# Mutating a minibinder against a deazaflavin-dependent oxidoreductase

The target is a nitroreductase family deazaflavin-dependent oxidoreductase from Actinomycetota.

Target sequence: MGSRVLEVPGRKTGEPRRTPVNLLTLDHARYLVAPRGHTQWVRNLRASGRGRLLVGRRSESFTANELEDDDKPPVLRAYLKRWKVEVGVFFEGVGPDSSDEELRRIAPDHPVFRIEPFNGPGAPRPGSPQP

Starting binder sequence: DRERRFFIYSRRFLRLARRIARRLEREYGVDTSEILEKIRDLERNPPTLKSLADLMDYFDYAFDEASEDDPDDDLYGLEFDLDMLFFRIARAA

Computed backbone of the complex, before any changes:
């Protein structure tokens, strides 16, 4: 269970743009990884620094910080371990058992964002008493 | 089975991709001739996950170009539908 719909304001129009993503949890932090690279959602998230994750009728707002390439290898390894069947084709033969050197080699091609709950105006509160 | 689902989703993907490409050209002036040629090739030769992914990369550039002209909500809905079909194909591979 990792599938979410990511919703990010378009960087030029402000209109919400949606795309499916797999949400990775690693060591109590949450990450979005872009296996195809610098796609529209990546560019939009870079510009806004924030978005929403949707599953069913629930939504969660978040802020995002893009990882530097040197910080990506443990996240990419965990992502590949979880979803290599779905996404392995995009990583040029690099997999969860590849060396740190190989993971660093492909890191520039695969944006990674760490996300955190956003409790600003209009954001849903974590642990709300209403279901 | 996996092969049947891959075939079904790939055919739906290519039909949607063609519709999107023609709208991008007609309504936003994006040159989609290469996209349409690749779609034709994939209709005549069995697609793979890699060849569909390569087509998606062309669409990323095309949507980036179109975004300069404030695309309507219907086009964004088609973009989401294409992304969702690709997501499902990747799971079926």
């Amino acid at each position: 269970m990792g599938s979410r719909v990511l919703e990010v304001p378009g960087r030029k129009t402000g209109e919400p743009r949606r795309t499916p993503v797999n949400l990775l949890t690693l060591d109590h932090a949450r990450y979005l990884v872009a296996p195809r690279g610098h796609t529209q959602w990546v560019r939009n998230l870079r510009a806004s620094g924030r978005g929403r994750l949707l599953v069913g009728r629930r939504s969660e707002s978040f802020t995002a910080n893009e990882l530097e390439d040197d910080d990506k290898p443990p996240v990419l390894r965990a992502y590949l371990k979880r979803w290599k069947v779905e996404v392995g084709v995009f990583f040029e033969g690099v997999g969860p058992d590849s060396s740190d050197e190989e993971l660093r080699r492909i890191a520039p091609d695969h944006p990674v964002f760490r996300i955190e709950p956003f409790n600003g105006p209009g954001a849903p509160r974590p642990g709300s008493p209403q279901p | 089975d996996r092969e049947r689902r891959f075939f079904i989703y790939s055919r739906r993907f290519l039909r949607l991709a063609r519709r999107i490409a023609r709208r991008l050209e007609r309504e936003y002036g994006v040159d989609t001739s290469e996209i349409l040629e690749k779609i034709r090739d994939l209709e005549r030769n069995p697609p793979t996950l890699k060849s569909l992914a390569d087509l998606m990369d062309y669409f990323d550039y095309a949507f980036d170009e179109a975004s300069e002209d404030d695309p309507d909500d219907d086009l964004y809905g088609l973009e989401f539908d294409l992304d969702m079909l690709f997501f499902r194909i990747a799971r079926a591979a």

All structures and binding effects described here are inferred by computation, not observed in experiments.

## E to A at position 79

Changing the binder's E to A at position 79 leaves predicted binding about the same. In the starting design, E79 sits on helix 4 and forms a salt bridge with the target's R17, whereas alanine makes no persistent contact. That ion pair apparently contributes little, as is common when water competes for both charges. The starting design remains the current lead.

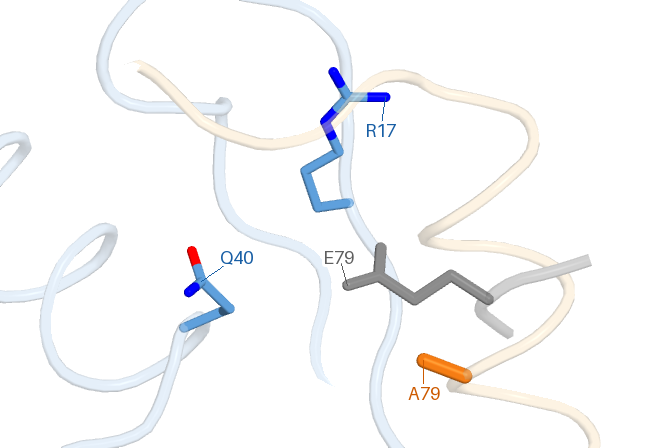
E to A at binder position 79 with target R17 and Q40, showing the old side chain in gray, the new one in orange and target residues in blue. The close-ups each come from a single predicted structure, whose polar contacts are dashed; the text goes by what most predictions agree on, which may be fewer bonds.

## L to E at position 49

With L to E at position 49, the variant is expected to be a much weaker binder. L49, on helix 3, rests against the target's V89, and with glutamate there the complex can no longer be modelled with confidence. A carboxylate beside a valine would probably give up hydration and get nothing in return. Leucine stays.

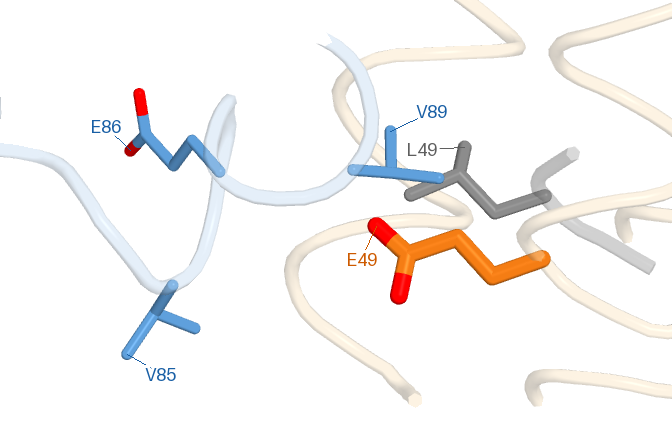
L to E at binder position 49, with target V85, E86 and V89.

## F to Y at position 80

The mutation F to Y at position 80 is predicted to weaken binding, and is dropped. From helix 4, the phenylalanine lies across the target's V5, R18, T19 and P20. The tyrosine variant yields no reliable binding arrangement, so its contacts cannot be read. The added hydroxyl may lack room or a hydrogen-bonding partner.

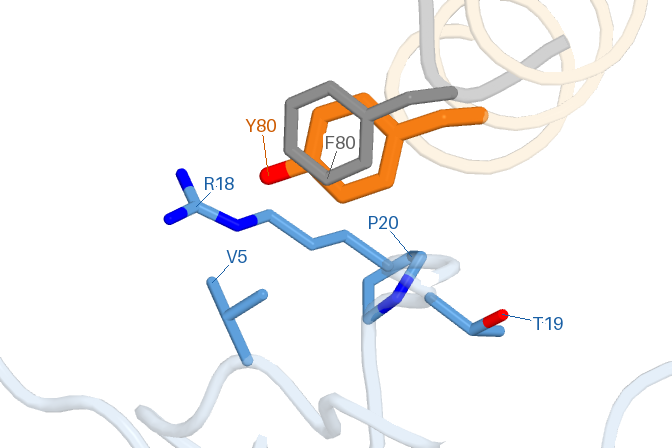
F to Y at binder position 80, with target V5, R18, T19 and P20.

## D to H at position 60

The calculation strongly disfavors D to H at position 60. In the current lead, this helix 3 aspartate forms a salt bridge with the target's R36 and a hydrogen bond involving backbone with the target's Q40. With histidine, the binder's placement becomes uncertain. A bulkier, mostly neutral ring is presumably a poor substitute for a carboxylate facing arginine, and D60 is retained.

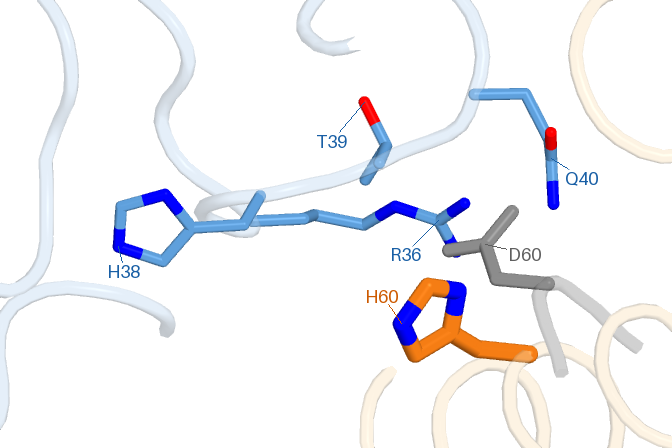
D to H at binder position 60, with target R36, H38, T39 and Q40.

## D to N at position 73

Replacing D with N at position 73 makes no appreciable difference to predicted binding. D73, on helix 4, lies near the like charge of the target's E15, while the neutral asparagine has no lasting contact. Elsewhere, binder D64 comes against target Q40, and binder P71 against target T13. Removing the repulsion brings no net gain, suggesting that it is mild, and the current lead is unchanged.

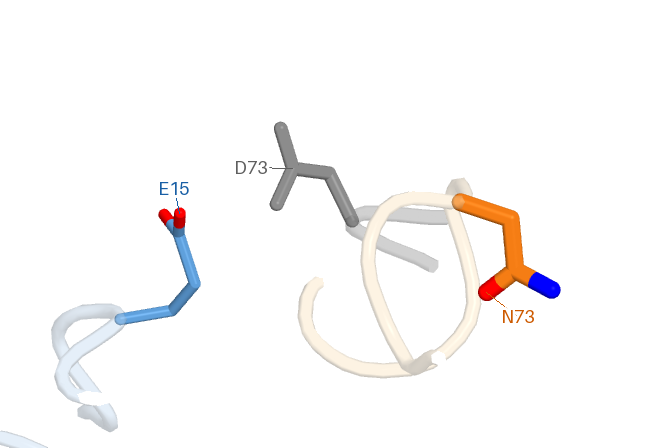
D to N at binder position 73, with target E15.

## D to L at position 57

The variant with D to L at position 57 is expected to be a stronger binder. The aspartate, on helix 3, forms a salt bridge with the target's R36. Leucine instead makes close contact with both R36 and the target's F90, and farther away binder A90 meets target E86.

Arginine offers a hydrocarbon stem and a flat face as well as a charge, so a nonpolar side chain can sit comfortably beside it. The likely gain is that leucine covers both arginine and phenylalanine, while binder D60 still supplies a countercharge. This variant becomes the current lead.

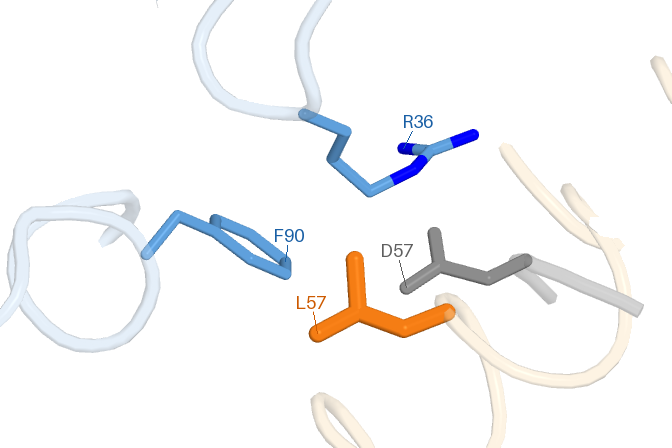
D to L at binder position 57, with target R36 and F90.

## F to I at position 80

Putting I in place of F at position 80 is predicted to impair binding severely. Isoleucine still touches the target's T19 and P20 but no longer reaches V5 or R18. Binder D83 and M84 also lose target P20, binder Y76 trades its hydrogen bond to target N44 for one to T19, and binder F87 gains contact with target E86. A short, branched side chain seems unable to fill the ring's place, unsettling its neighbors too. The mutation is discarded.

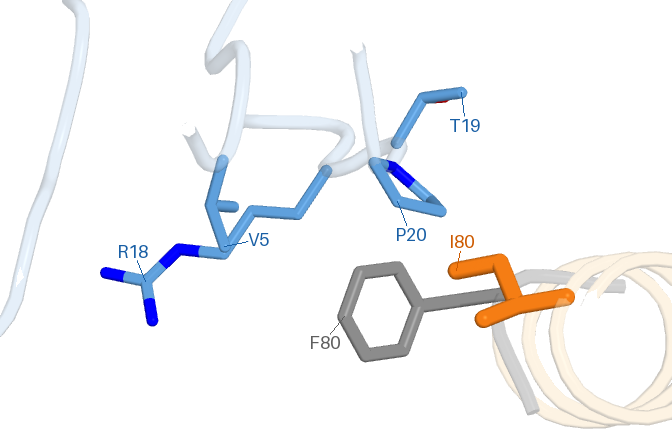
F to I at binder position 80, with target V5, R18, T19 and P20.

## D to L at position 60

With D to L at position 60, the variant ranks far worse. In the current lead, D60 lies against the target's R36 and pairs with its charge, whereas leucine contacts the target's T39 instead. Binder E79 picks up a salt bridge to R36, evidently without compensating. Together with the histidine result, this suggests that a small acidic residue is needed here, even though leucine suits nearby position 57. D60 stays.

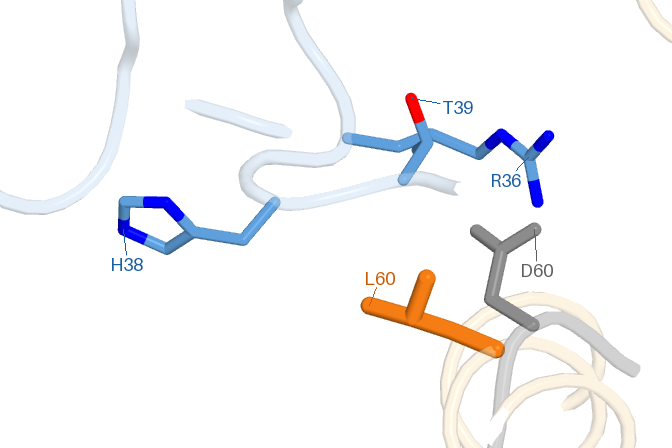
D to L at binder position 60, with target R36, H38 and T39.

## M to R at position 84

Swapping M for R at position 84 is disfavored by the calculation. M84, a turn beyond F80 on helix 4, nestles against the target's P20, which arginine only grazes. The contact between binder L49 and target V89 also disappears. Proline presents a nonpolar ring that probably suits methionine better than a charged group, and the current lead keeps M84.

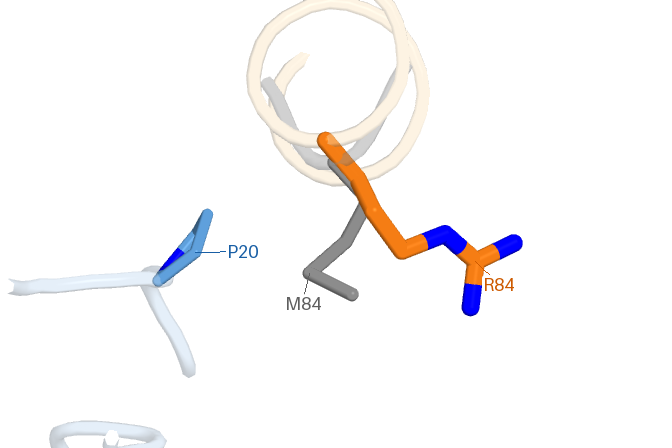
M to R at binder position 84, with target P20.

## F to L at position 80

The mutation F to L at position 80 is predicted to weaken binding greatly. Where phenylalanine covers the target's V5, R18, T19 and P20, leucine merely brushes R18 and P20. Binder Y76 again loses its hydrogen bond to target N44, and binder D83 loses target P20. The binder's loop residue D70 gains a salt bridge with target R11 and a hydrogen bond to the backbone of target K12, but these do not rescue the variant. Hydrophobicity alone appears insufficient at position 80, so phenylalanine is kept.

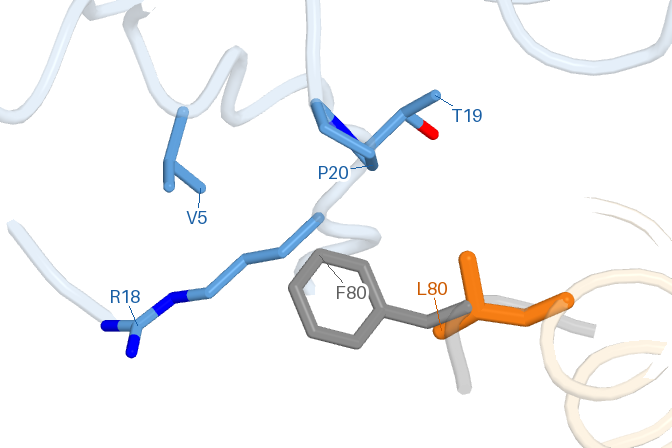
F to L at binder position 80, with target V5, R18, T19 and P20.

## E to D at position 68

Shortening E to D at position 68 gives a variant that ranks about level with the current lead. E68 lies in the loop between helices 3 and 4 and, in this lead, has no consistent target partner. Aspartate makes a backbone-mediated hydrogen bond with the target's R11. The charge is unchanged and the new bond seems to add little, so the mutation is not adopted.

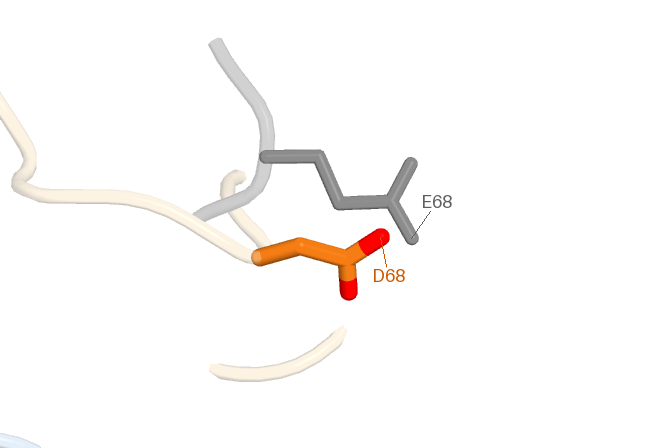
E to D at binder position 68, with the old binder overlaid on the new pose and no target residue near enough to draw.

## F to M at position 80

The variant carrying F to M at position 80 is expected to be a weaker binder. Methionine keeps the target's V5 and R18 but lets go of T19 and P20. Hydrogen bonds from binder Y76 to target N44 and from binder R91 to target S3 are lost, while binder K50 gains contact with target V89.

Isoleucine, leucine and methionine each cover only part of this surface, and tyrosine adds a polar tip. The simplest reading is that the site prefers a broad, flat, wholly nonpolar ring. F80 remains.

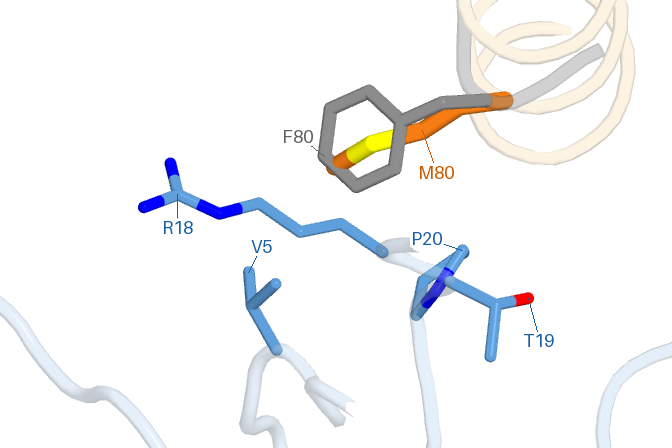
F to M at binder position 80, with target V5, R18, T19 and P20.

## D to Q at position 83

Changing D to Q at position 83 is predicted to improve binding. In the current lead, this helix 4 aspartate touches the target's P20 and forms a salt bridge with R36. Glutamine lies against both and hydrogen bonds to the target's T19 and R36. Elsewhere, binder K50 takes over from L49 at target V89, binder D60 meets target T39, and binder F63 gains a hydrogen bond through backbone with target Q40. Binder R91 loses its bond to target S3.

A longer, neutral side chain that both donates and accepts hydrogen bonds plausibly fits this mixed surface better, and is cheaper to bury. Q83 joins L57 in the new current lead.

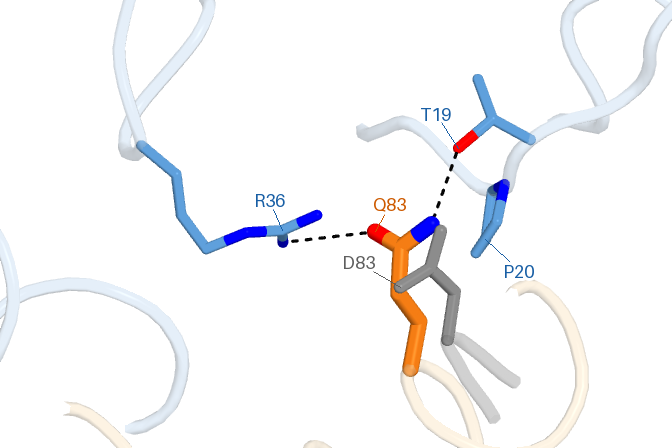
D to Q at binder position 83, with target T19, P20 and R36.

## S to P at position 67

The calculation is essentially indifferent to S to P at position 67. This loop serine only skims the target's R11, Q40 and R43, and proline holds no regular contact. Binder D64 gains a hydrogen bond to target Q40 as binder F63 loses one, and binder Q83 sits less closely against target R36. The loop seems to tolerate proline without benefiting, and the current lead stands.

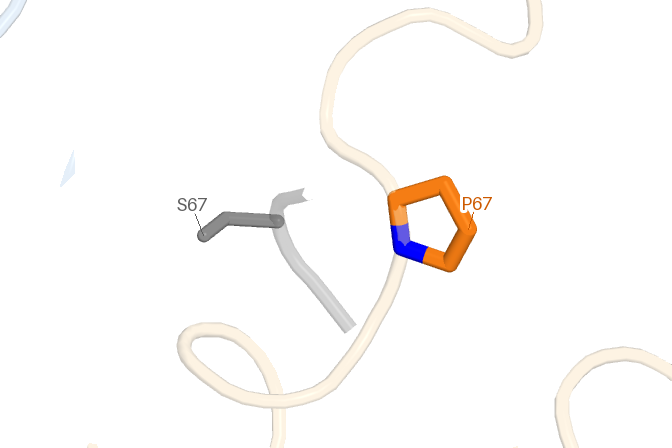
S to P at binder position 67, with the old binder superposed on the new pose and no target residue close enough to show.

## Q to H at position 83

With Q to H at position 83, the variant is expected to bind far more weakly. Histidine keeps contact with the target's P20 but loses glutamine's hydrogen bonds to T19 and R36. Farther along helix 4, binder F86 comes away from target V89, and binder F87 from target E86. Both aspartate and glutamine engage R36, and the rigid ring probably cannot position its polar atoms to do likewise. Glutamine is retained.

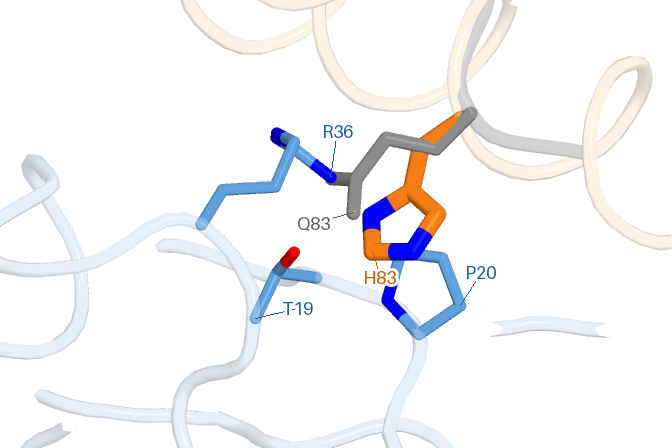
Q to H at binder position 83, with target T19, P20 and R36.

## F to E at position 63

The mutation F to E at position 63 is favored by the calculation. F63, on helix 3, leans on the target's Q40 and shares a backbone-mediated hydrogen bond with it, while glutamate has only a glancing contact. Binder E68 gains a hydrogen bond through backbone with target R11. Meanwhile, binder E79 loses a salt bridge to target R36, binder Q83 its hydrogen bond to target T19, and binder F87 its contact with target P20.

These contacts do not explain the gain. Extra negative charge may suit a target surface rich in arginine, but that is conjecture. The variant becomes the current lead, carrying L57, E63 and Q83.

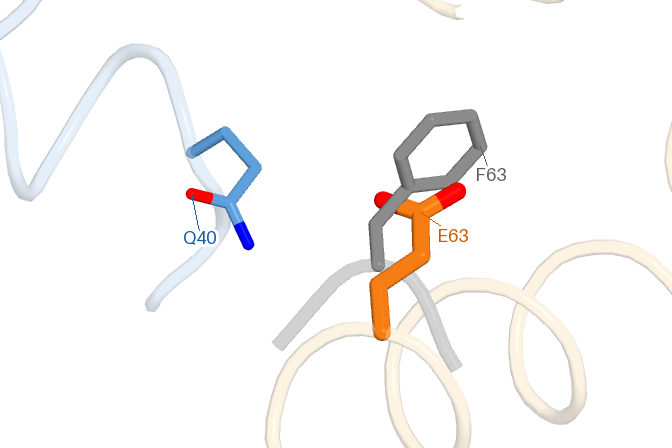
F to E at binder position 63, with target Q40.

## D to A at position 69

Trimming D to A at position 69 is predicted to impair binding. This loop aspartate rests against the target's K12 and forms a salt bridge with it, while alanine makes only a hydrogen bond involving backbone with the target's R11. Binder D70 gains contact with target K12 and a hydrogen bond to T13, and binder F87 returns to target P20. These adjustments apparently cannot replace the ion pair, so D69 stays.

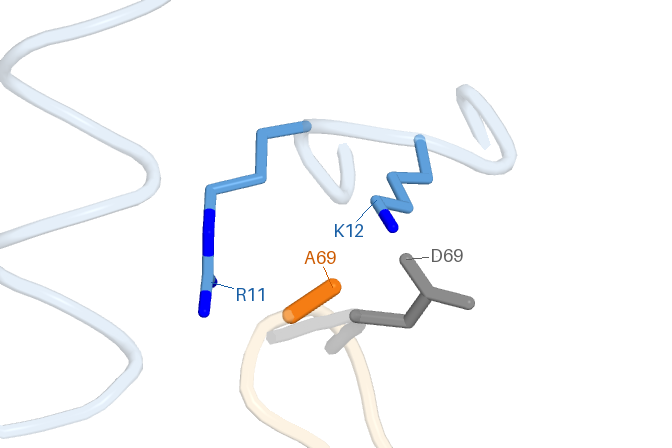
D to A at binder position 69, with target R11 and K12.

## Y to A at position 58

The variant with Y to A at position 58 ranks much the same as the current lead. Neither side chain at this helix 3 position makes sustained contact with the target, which fits the neutral result. The mutation is not carried forward.

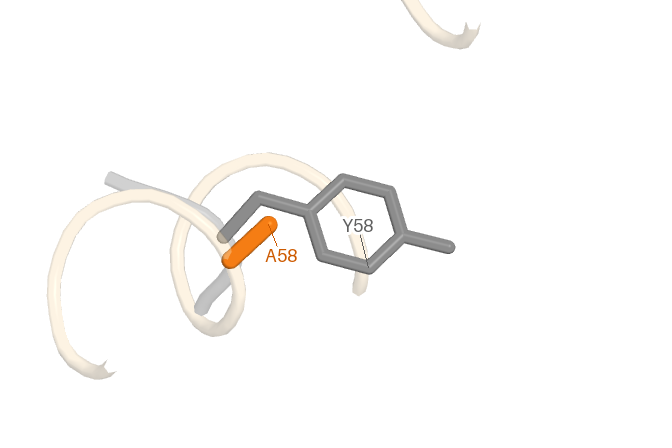
Y to A at binder position 58, with no target residue within drawing range.

## The final design and what the target wants

The best design combines D to L at position 57, F to E at position 63 and D to Q at position 83. It ranks far better than the starting design, and its interface is predicted with confidence.

Final binder sequence: DRERRFFIYSRRFLRLARRIARRLEREYGVDTSEILEKIRDLERNPPTLKSLADLMLYFDYAEDEASEDDPDDDLYGLEFDLQMLFFRIARAA

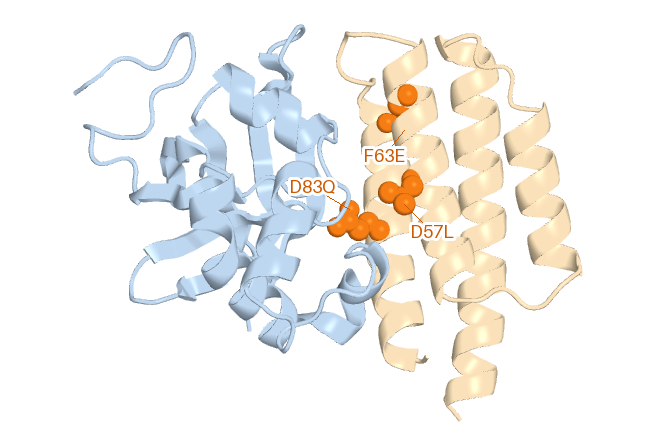
The whole final complex, with the target in pale blue, the binder in pale orange and the side chains that differ from the start as orange spheres.

The predictions favor nonpolar cover for two patches of the target. Its V5, R18, T19 and P20 take phenylalanine at binder position 80, with methionine at 84 alongside. Its V89 and F90 are met by binder K50, A53, L57 and F86, of which only position 57 is tested by mutation.

Around the target's R36, the calculation favors a division of labor: aspartate at binder position 60 for the charge, leucine at 57 for nonpolar contact, and glutamine at 83 for hydrogen bonding. It also favors aspartate at 69 facing the target's K12, and glutamate over phenylalanine at 63 for reasons that remain unclear.

The changes to avoid, on these predictions, are tyrosine or an aliphatic side chain at binder position 80, histidine or leucine at 60, histidine at 83, alanine at 69, glutamate at 49 and arginine at 84. The substitutions tried at 58, 67, 68, 73 and 79 matter little. A modelled salt bridge is therefore not automatically worth keeping: those from 60 and 69 appear valuable, the one from 79 seems dispensable, and those from 57 and 83 give way to neutral side chains that rank better.